# Substitutions in a minibinder designed against a Streptomyces DUF3168 protein

Target sequence: MPLTRANHDLVSVAWLKKVTGLTTVSTTVPEDSGSWWSTGLLQPAVIKGETNRYYQLRSCIVVVHCWAARQDVTSQRPPWGQANELAENVAAACYNPSLFQADSLSLGVPGAPSVRVLQAALIEDPMRAPNDDAHMAHYTTTVQLWWVEKS

Starting binder sequence: GREEIVEMVREALGEKEPPVFSAVILQNDYALVIMLNKKGKLSVVLFDVKTRKVLKKGLNLDVDKLLDAYDKLLKEFIKLVNQ

In silico complex, binder last:
């Protein structure tokens, strides 16, 4: 039986929830912003993973898409300040060493190991992404995560 | 950068080979460095970049012992960077 391993998407989601306190973290963006407009949404997109499993220390590079929306869709300006704040909070987590203290992260999948994220590094600063619409603002920041699995 | 810190730590430890993977937290000229070697063993090092001295270390550990050492060294790192 193959063991379920910590994958890059699950680790990225768990880490973002931990360091921001948000529950609105998803690899997809729900079409209806009603479930997340009040807090914004973080959408990790892994663009590179290092899979040296023989050595038990793994990493990935993650573009974190930070979305903010207005509840009222009647032609308000996109809430760029809120999206930027989300991105800045993610970036700031990379420089706060107390966030790496002694908590295993559950990945929320039966059989998957818990993980310990030992470091995050800021790869690209927060920046406004193209393709906002009138009601949704979009920022990105890019981080690298390193973790070990715990059994 | 990170590669420079890892090389300083390798030299300070007297290790002949570079690590296969590494991670570095650098703040206020202190570094907490994690390294994986070719034998699959993990090390954690608390390093003073200004003096190029290893302050504390746990070398060639499996994951469980690494996490114990990491927790201790991280607490010390936090104290140093906040003083």
């Amino acid at each position: 039986m193959p063991l379920t391993r910590a994958n890059h998407d699950l680790v990225s989601v768990a880490w973002l929830k931990k360091v921001t306190g948000l529950t609105t973290v998803s690899t997809t963006v729900p079409e209806d912003s009603g479930s997340w407009w009040s807090t914004g949404l973080l959408q990790p997109a892994v663009i590179k993973g290092e899979t040296n499993r023989y050595y038990q220390l793994r990493s990935c590079i993650v573009v974190v898409h930070c979305w903010a929306a207005r509840q009222d869709v009647t032609s308000q300006r996109p809430p760029w300040g809120q999206a930027n704040e989300l991105a800045e909070n993610v970036a700031a987590a990379c420089y706060n060493p107390s966030l790496f203290q002694a908590d295993s992260l559950s990945l929320g999948v039966p059989g998957a190991p818990s993980v310990r994220v030992l470091q995050a590094a800021l790869i690209e600063d927060p920046m406004r992404a193209p393709n906002d619409d009138a009601h949704m603002a979009h920022y990105t920041t890019t981080v690298q995560l390193w973790w070990v699995e715990k059994s | 950068g990170r590669e420079e810190i890892v090389e300083m730590v390798r030299e300070a430890l007297g290790e002949k080979e570079p690590p296969v993977f590494s991670a570095v937290i650098l703040q206020n000229d202190y570094a907490l460095v994690i390294m994986l070697n070719k034998k699959g063993k993990l090390s954690v090092v608390l390093f003073d970049v200004k003096t190029r001295k290893v302050l504390k270390k746990g070398l060639n550990l499996d994951v469980d012992k690494l996490l114990d050492a990491y927790d201790k060294l991280l607490k010390e790192f936090i104290k140093l960077v906040n003083q």

The target was a DUF3168 domain-containing protein from an unclassified Streptomyces, possibly a single domain of it. The site included target strands bearing Leu57, Arg116, Leu118, Gln119, Trp146 and Val148, a helical patch around Pro97, and a loop containing Tyr54. The 83-residue binder met it mainly with its strands and second helix.

All structures and outcomes here were computed, and none came from a binding measurement. Each step altered the current lead, the best design so far, and was compared with it.

## 1. Binder position 42

The first substitution put isoleucine in place of Leu42, which lay on the third strand against target Leu57. It was predicted to be neutral and was not kept. Isoleucine held the same contact, suggesting that either branched hydrocarbon could serve here.

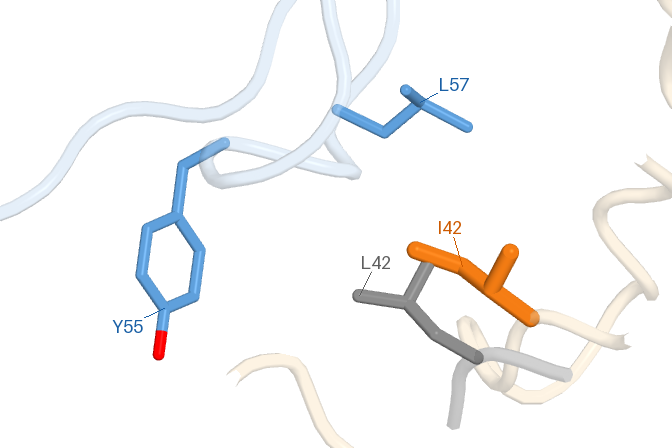
Isoleucine in place of binder Leu42 near target Tyr55 and Leu57, with the old side chain gray, the new one orange and target residues blue. Only one of the repeated predictions is pictured each time, with dashes for its possible hydrogen bonds; the description keeps to bonds found in a majority of the models.

## 2. Binder position 27

Lysine was tried in place of Gln27, a first-strand residue that only grazed target Tyr95 and Pro97. The design came out level in the prediction, and the current lead stood. Lysine was just as peripheral, probably exchanging one exposed polar side chain for another.

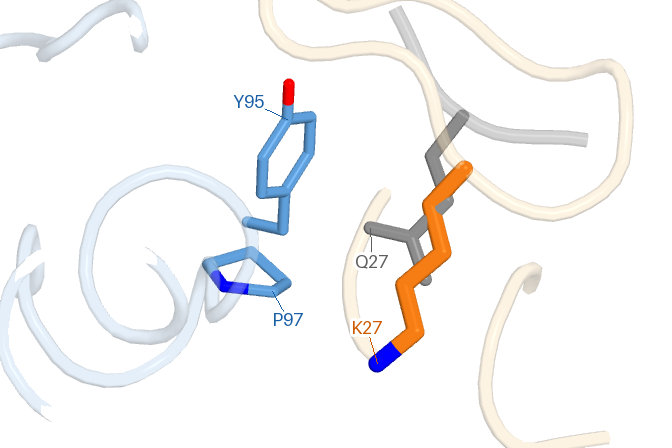
Lysine in place of binder Gln27, beside target Tyr95 and Pro97.

## 3. Binder positions 2, 34 and 74

This step put histidine in place of Arg2, glutamate in place of Ile34 and methionine in place of Leu74. From the first helix, second strand and second helix, respectively, the old residues touched target Trp146, Leu118, and the pair Phe100 and Gln101.

The combination was predicted to be neutral and was set aside. Histidine only brushed Trp146, glutamate still lay against Leu118, and methionine met Pro97 and Gln101. Glutamate's methylene groups may have stood in for isoleucine, although opposing effects could also have cancelled.

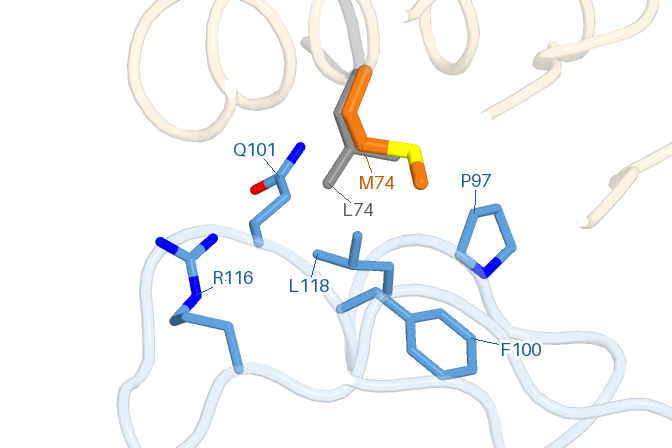
Methionine in place of binder Leu74, with target Pro97, Phe100, Gln101, Arg116 and Leu118.

## 4. Binder position 2

Valine went in place of Arg2, which rested on target Trp146. The predicted effect was negligible, so arginine stayed. Valine made no lasting contact with the target, implying that arginine's contact with the indole ring contributed little.

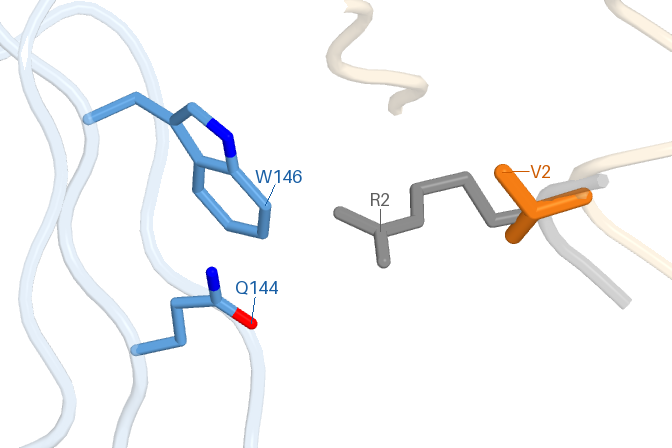
Valine in place of binder Arg2, with target Gln144 and Trp146.

## 5. Binder position 21

Serine was introduced in place of Phe21, whose ring projected from the first strand against target Glu50 and Leu57. The design came out ahead in the prediction and became the current lead.

Serine made only glancing contact with target Glu50, Leu57 and Trp146, so added packing did not explain the gain. The bulky ring may have crowded the strand or sat poorly beside the charged glutamate.

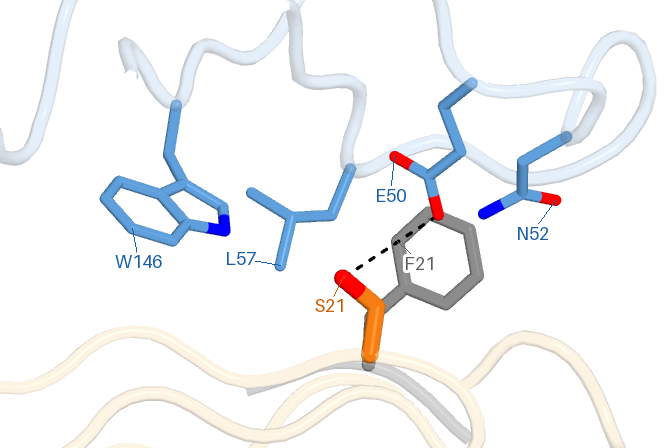
Serine in place of binder Phe21, among target Glu50, Asn52, Leu57 and Trp146.

## 6. Binder position 67

This substitution placed methionine in place of Leu67, on the second helix against target Arg116, Val148 and Lys150. It was predicted to be neutral and was not adopted. Methionine lost Arg116 but kept the other two partners, so a flexible nonpolar side chain apparently sufficed.

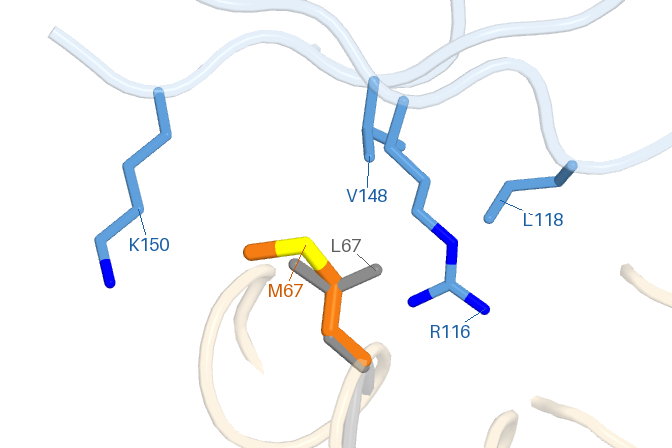
Methionine in place of binder Leu67, with target Arg116, Leu118, Val148 and Lys150.

## 7. Binder position 66

Tyrosine was tried in place of Leu66, a second-helix residue that scarcely reached target Leu118. The predicted effect was negative, and leucine was retained.

The ring did pack against Leu118, and binder Ser21 gained a hydrogen bond to target Trp146, so the contacts did not account for the loss. One possibility was that tyrosine's hydroxyl fitted poorly in nonpolar surroundings.

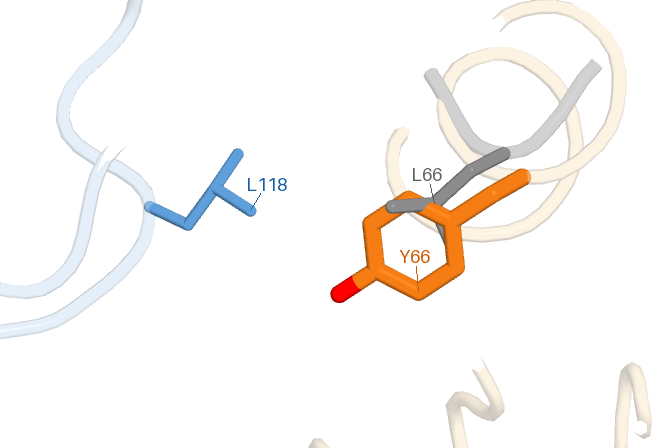
Tyrosine in place of binder Leu66, beside target Leu118.

## 8. Binder position 78

Threonine went in place of Ile78, which lay late in the second helix against target Pro97 and Gln101. The variant came out behind in the prediction and was dropped. Threonine lost Gln101 and only skimmed Pro97. Being smaller and more polar, it probably covered this patch less well.

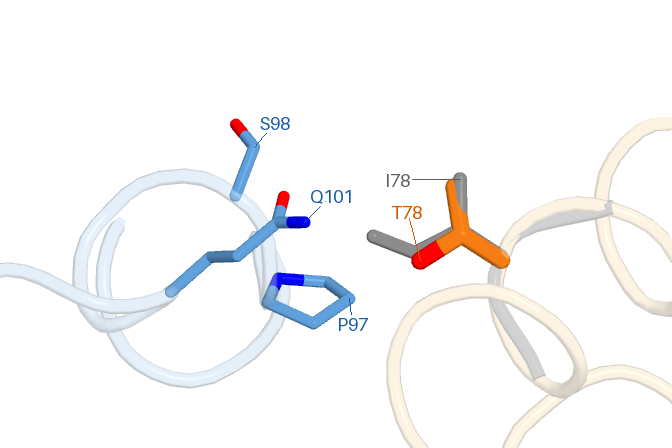
Threonine in place of binder Ile78, near target Pro97, Ser98 and Gln101.

## 9. Binder positions 22, 27 and 63

This step combined glycine in place of Ser22, lysine in place of Gln27 and phenylalanine in place of Val63. The first-strand serine made a backbone hydrogen bond to target Trp146, and the glutamine grazed Tyr95 and Pro97. The valine, on the second helix, touched target Gln56 and Val148.

The set was predicted to be deleterious and was discarded. Glycine lost the hydrogen bond and lysine stayed peripheral. Phenylalanine kept valine's partners, but binder Leu67 lost target Val148. Since lysine had been neutral alone, a loosened strand or crowding by the ring seemed likelier causes.

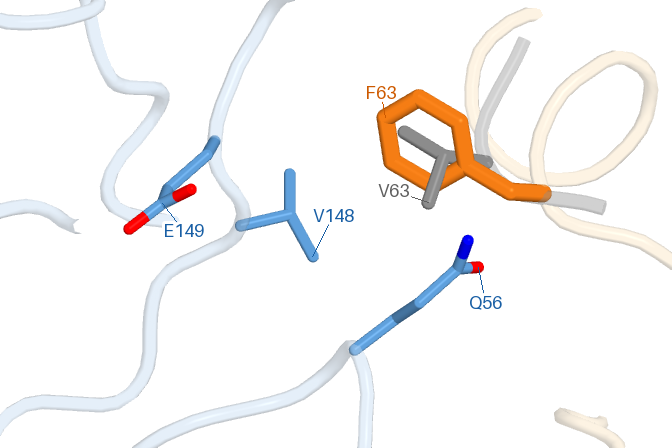
Phenylalanine in place of binder Val63, with target Gln56, Val148 and Glu149.

## 10. Binder position 34

Leucine was introduced in place of Ile34, which by then touched target Leu118 and Gln119 from the second strand. The substitution was predicted to be beneficial and was carried forward.

Leucine contacted target Leu57 and Leu118. Binder Tyr70 gained packing and a hydrogen bond with target Gln119, and binder Ser21 bonded to target Trp146. Branching one carbon farther from the backbone probably let the side chain bridge the two target leucines.

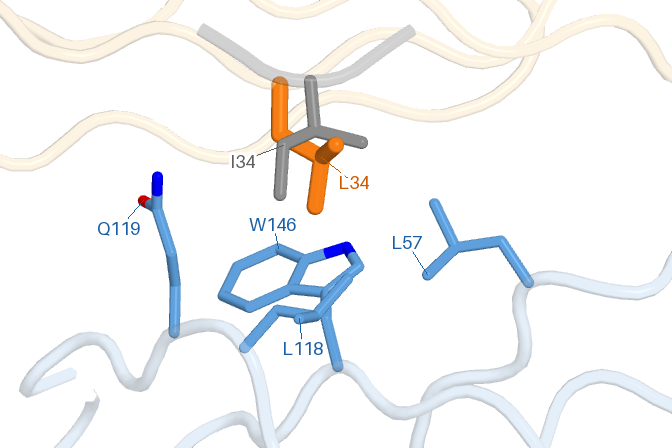
Leucine in place of binder Ile34, among target Leu57, Leu118, Gln119 and Trp146.

## 11. Binder positions 2, 67 and 71

The substitutions were glutamate in place of Arg2, isoleucine in place of Leu67 and glutamate in place of Asp71. The arginine touched target Trp146, the leucine touched Val148 and Lys150, and the aspartate formed a salt bridge from the second helix to Arg116.

The design came out far behind in the prediction and was not kept. Binder Glu2 had no steady partner, Ile67 traded target Lys150 for Arg116, and Glu71 preserved the salt bridge. Elsewhere, binder Ile25 lost its backbone hydrogen bond to target Gln119, and binder Ile78 lost target Gln101. The reshaped helix face may have shifted the binder, but no single substitution could be blamed.

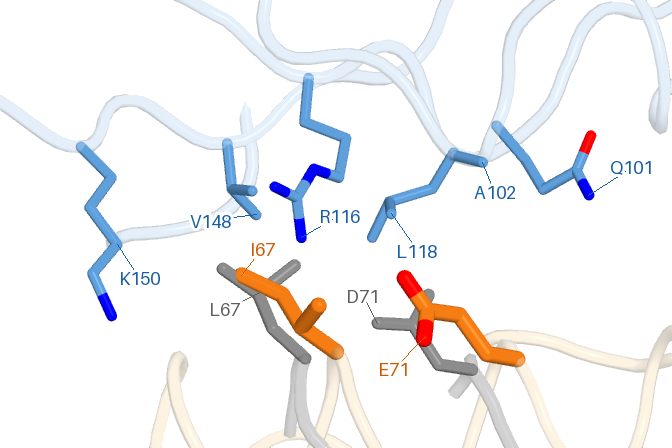
Isoleucine in place of binder Leu67 and glutamate in place of Asp71, near target Arg116, Leu118, Val148 and Lys150.

## 12. Binder positions 2, 36 and 63

This step put lysine in place of Arg2, alanine in place of Leu36 and methionine in place of Val63. The arginine touched target Trp146, the second-strand leucine touched Tyr55 and Leu57, and the valine touched Gln56 and Val148.

The predicted effect was strongly negative, leaving the current lead unchanged. Lysine and alanine made only faint contacts, while methionine kept valine's partners. Binder Asp64 gained a salt bridge to target Lys150, but the hydrogen bonds from binder Ser21 to Trp146 and Tyr70 to Gln119 disappeared. As in step 9, binder Leu67 lost target Val148, hinting that bulk at position 63 displaced the helix, though this was not tested alone.

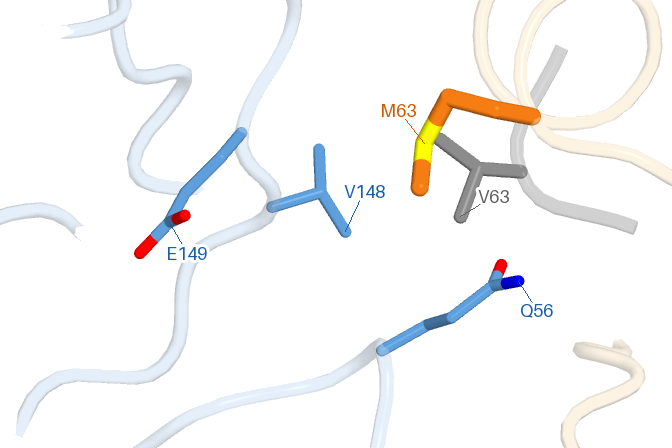
Methionine in place of binder Val63, with target Gln56, Val148 and Glu149.

## 13. Binder positions 20, 27 and 66

Three substitutions were combined: threonine in place of Val20, isoleucine in place of Gln27 and phenylalanine in place of Leu66. The first-strand valine touched target Tyr55, the glutamine grazed Tyr95 and Pro97, and the leucine scarcely reached Leu118.

The combination was predicted to be beneficial and became the current lead. Threonine met target Asn52, isoleucine packed against Pro97, and phenylalanine reached Leu118. Binder Ser21 now hydrogen-bonded to the backbone of target Leu57 instead of to Trp146. Better nonpolar coverage plausibly helped, with phenylalanine offering a ring without the hydroxyl of step 7, but the credit could not be divided.

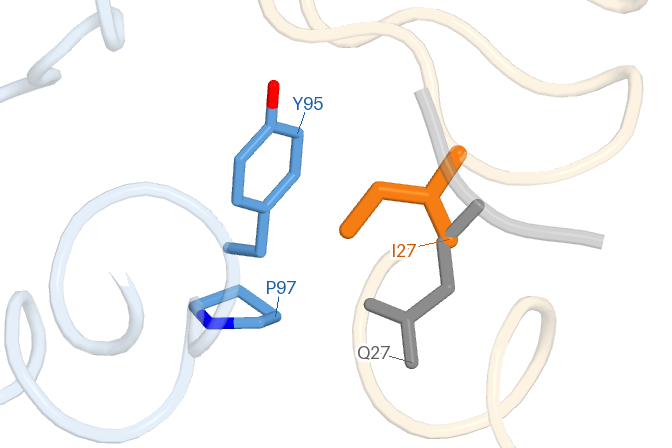
Isoleucine in place of binder Gln27, beside target Tyr95 and Pro97.

## 14. Binder position 60

Aspartate went in place of Asn60, a fourth-strand residue with no persistent target contact. The design came out even in the prediction, and asparagine stayed. Aspartate also found no partner, so its charge was probably too remote to matter.

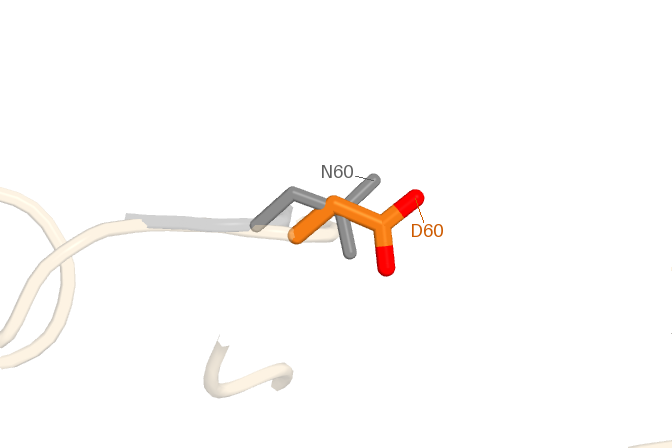
Aspartate in place of binder Asn60, with no target residue close enough to draw.

## 15. Binder positions 15, 40 and 81

This step put serine in place of Glu15, methionine in place of Gly40 and isoleucine in place of Val81. The glutamate lay in a loop without steady target contact. The third-strand glycine brushed target Tyr54, and the second-helix valine brushed Pro97.

The set was predicted to be strongly deleterious and was discarded. Serine remained unengaged, methionine packed against target Tyr54 and Tyr55, and isoleucine against Pro97. However, binder Ser21 lost its hydrogen bond to target Leu57, Leu34 lost its packing there, and Leu36 lost target Gln56. New contacts at the edges seemed to have cost more central ones.

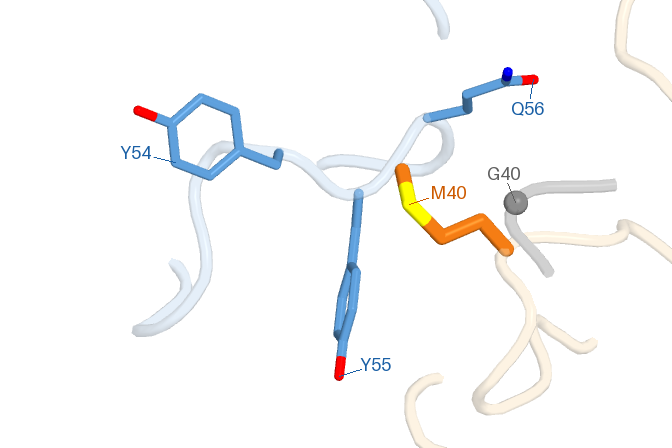
Methionine in place of binder Gly40, near target Tyr54, Tyr55 and Gln56.

## 16. Binder position 34

Isoleucine was restored in place of Leu34, which touched target Leu57, Leu118 and Gln119. The reversion came out behind in the prediction, so leucine remained. Isoleucine reached both target leucines but lost Gln119. Together with step 10, this suggested that leucine's overall fit mattered more than any one contact.

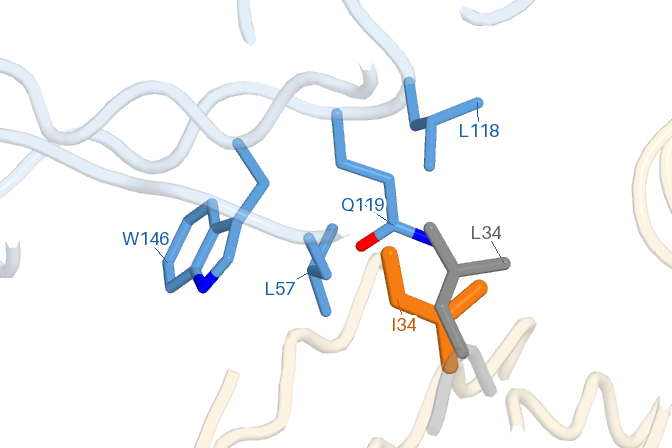
Isoleucine in place of binder Leu34, among target Leu57, Leu118, Gln119 and Trp146.

## 17. Binder positions 2, 36 and 40

The substitutions were lysine in place of Arg2, alanine in place of Leu36 and methionine in place of Gly40. The arginine touched target Trp146, the leucine touched Gln56 and Leu57, and the glycine brushed Tyr54.

The combination was predicted to be neutral and was not adopted. Lysine had no steady partner and alanine only skimmed Leu57, while methionine and binder Leu42 picked up target Gln56. Methionine may have filled space vacated by leucine, which could explain why these substitutions were tolerated together although each had appeared in a poor design in step 12 or 15.

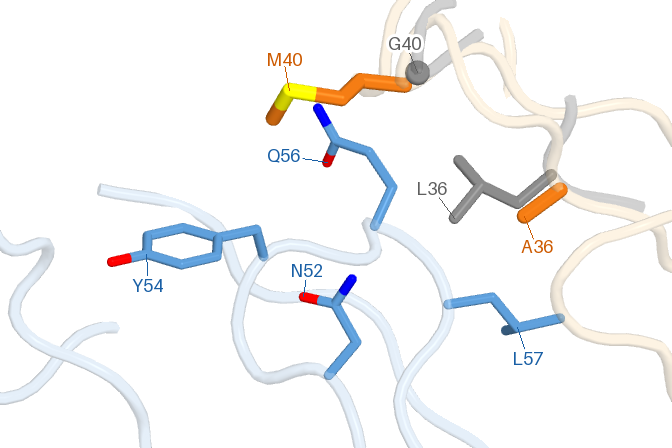
Alanine in place of binder Leu36 and methionine in place of Gly40, with target Asn52, Tyr54, Gln56 and Leu57.

## The final design and what the target wants

The best design was that of step 13, carrying Thr20, Ser21, Ile27, Leu34 and Phe66. It came out far ahead of the start in the prediction, and its interface was modelled with confidence.

Final binder sequence: GREEIVEMVREALGEKEPPTSSAVILINDYALVLMLNKKGKLSVVLFDVKTRKVLKKGLNLDVDKFLDAYDKLLKEFIKLVNQ

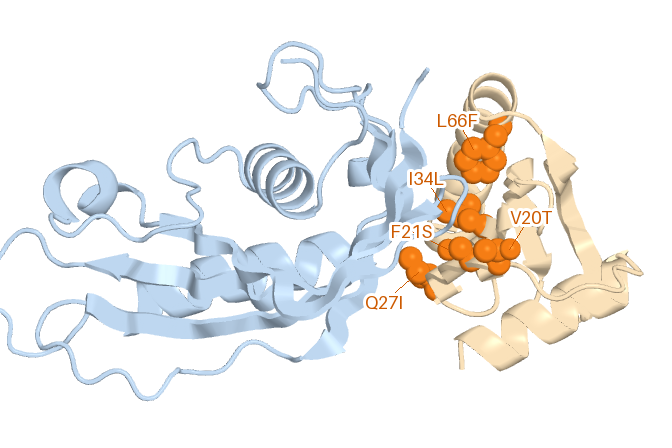
The whole final complex, with the target pale blue, the binder pale orange and side chains that differ from the start as orange spheres.

The predictions favored a binder strand anchored by backbone hydrogen bonds, from Ser22 to target Trp146 and from Val24 and Ile25 to target Gln119. Beside these, they preferred small, polar serine to phenylalanine at binder position 21, and leucine to isoleucine at 34, between target Leu57 and Leu118. Thr20, Ile27 and Phe66 were favored as a group.

On the binder's second helix, the best model used nonpolar Val63 and Leu67 against target Val148, Tyr70 against Leu118, and Asp71 paired with Arg116. Binder Leu74, Phe77 and Ile78 covered the target's Pro97, Phe100 and Gln101 patch. Binder positions 2, 42 and 60 tolerated the single substitutions tried.

The predictions argued against tyrosine at binder position 66 and threonine at 78. With less certainty, because these were tested only in combinations, they also discouraged glycine at 22, bulk at 63, isoleucine at 67 with glutamate at 71, and added edge packing that disturbed the contacts around target Leu57.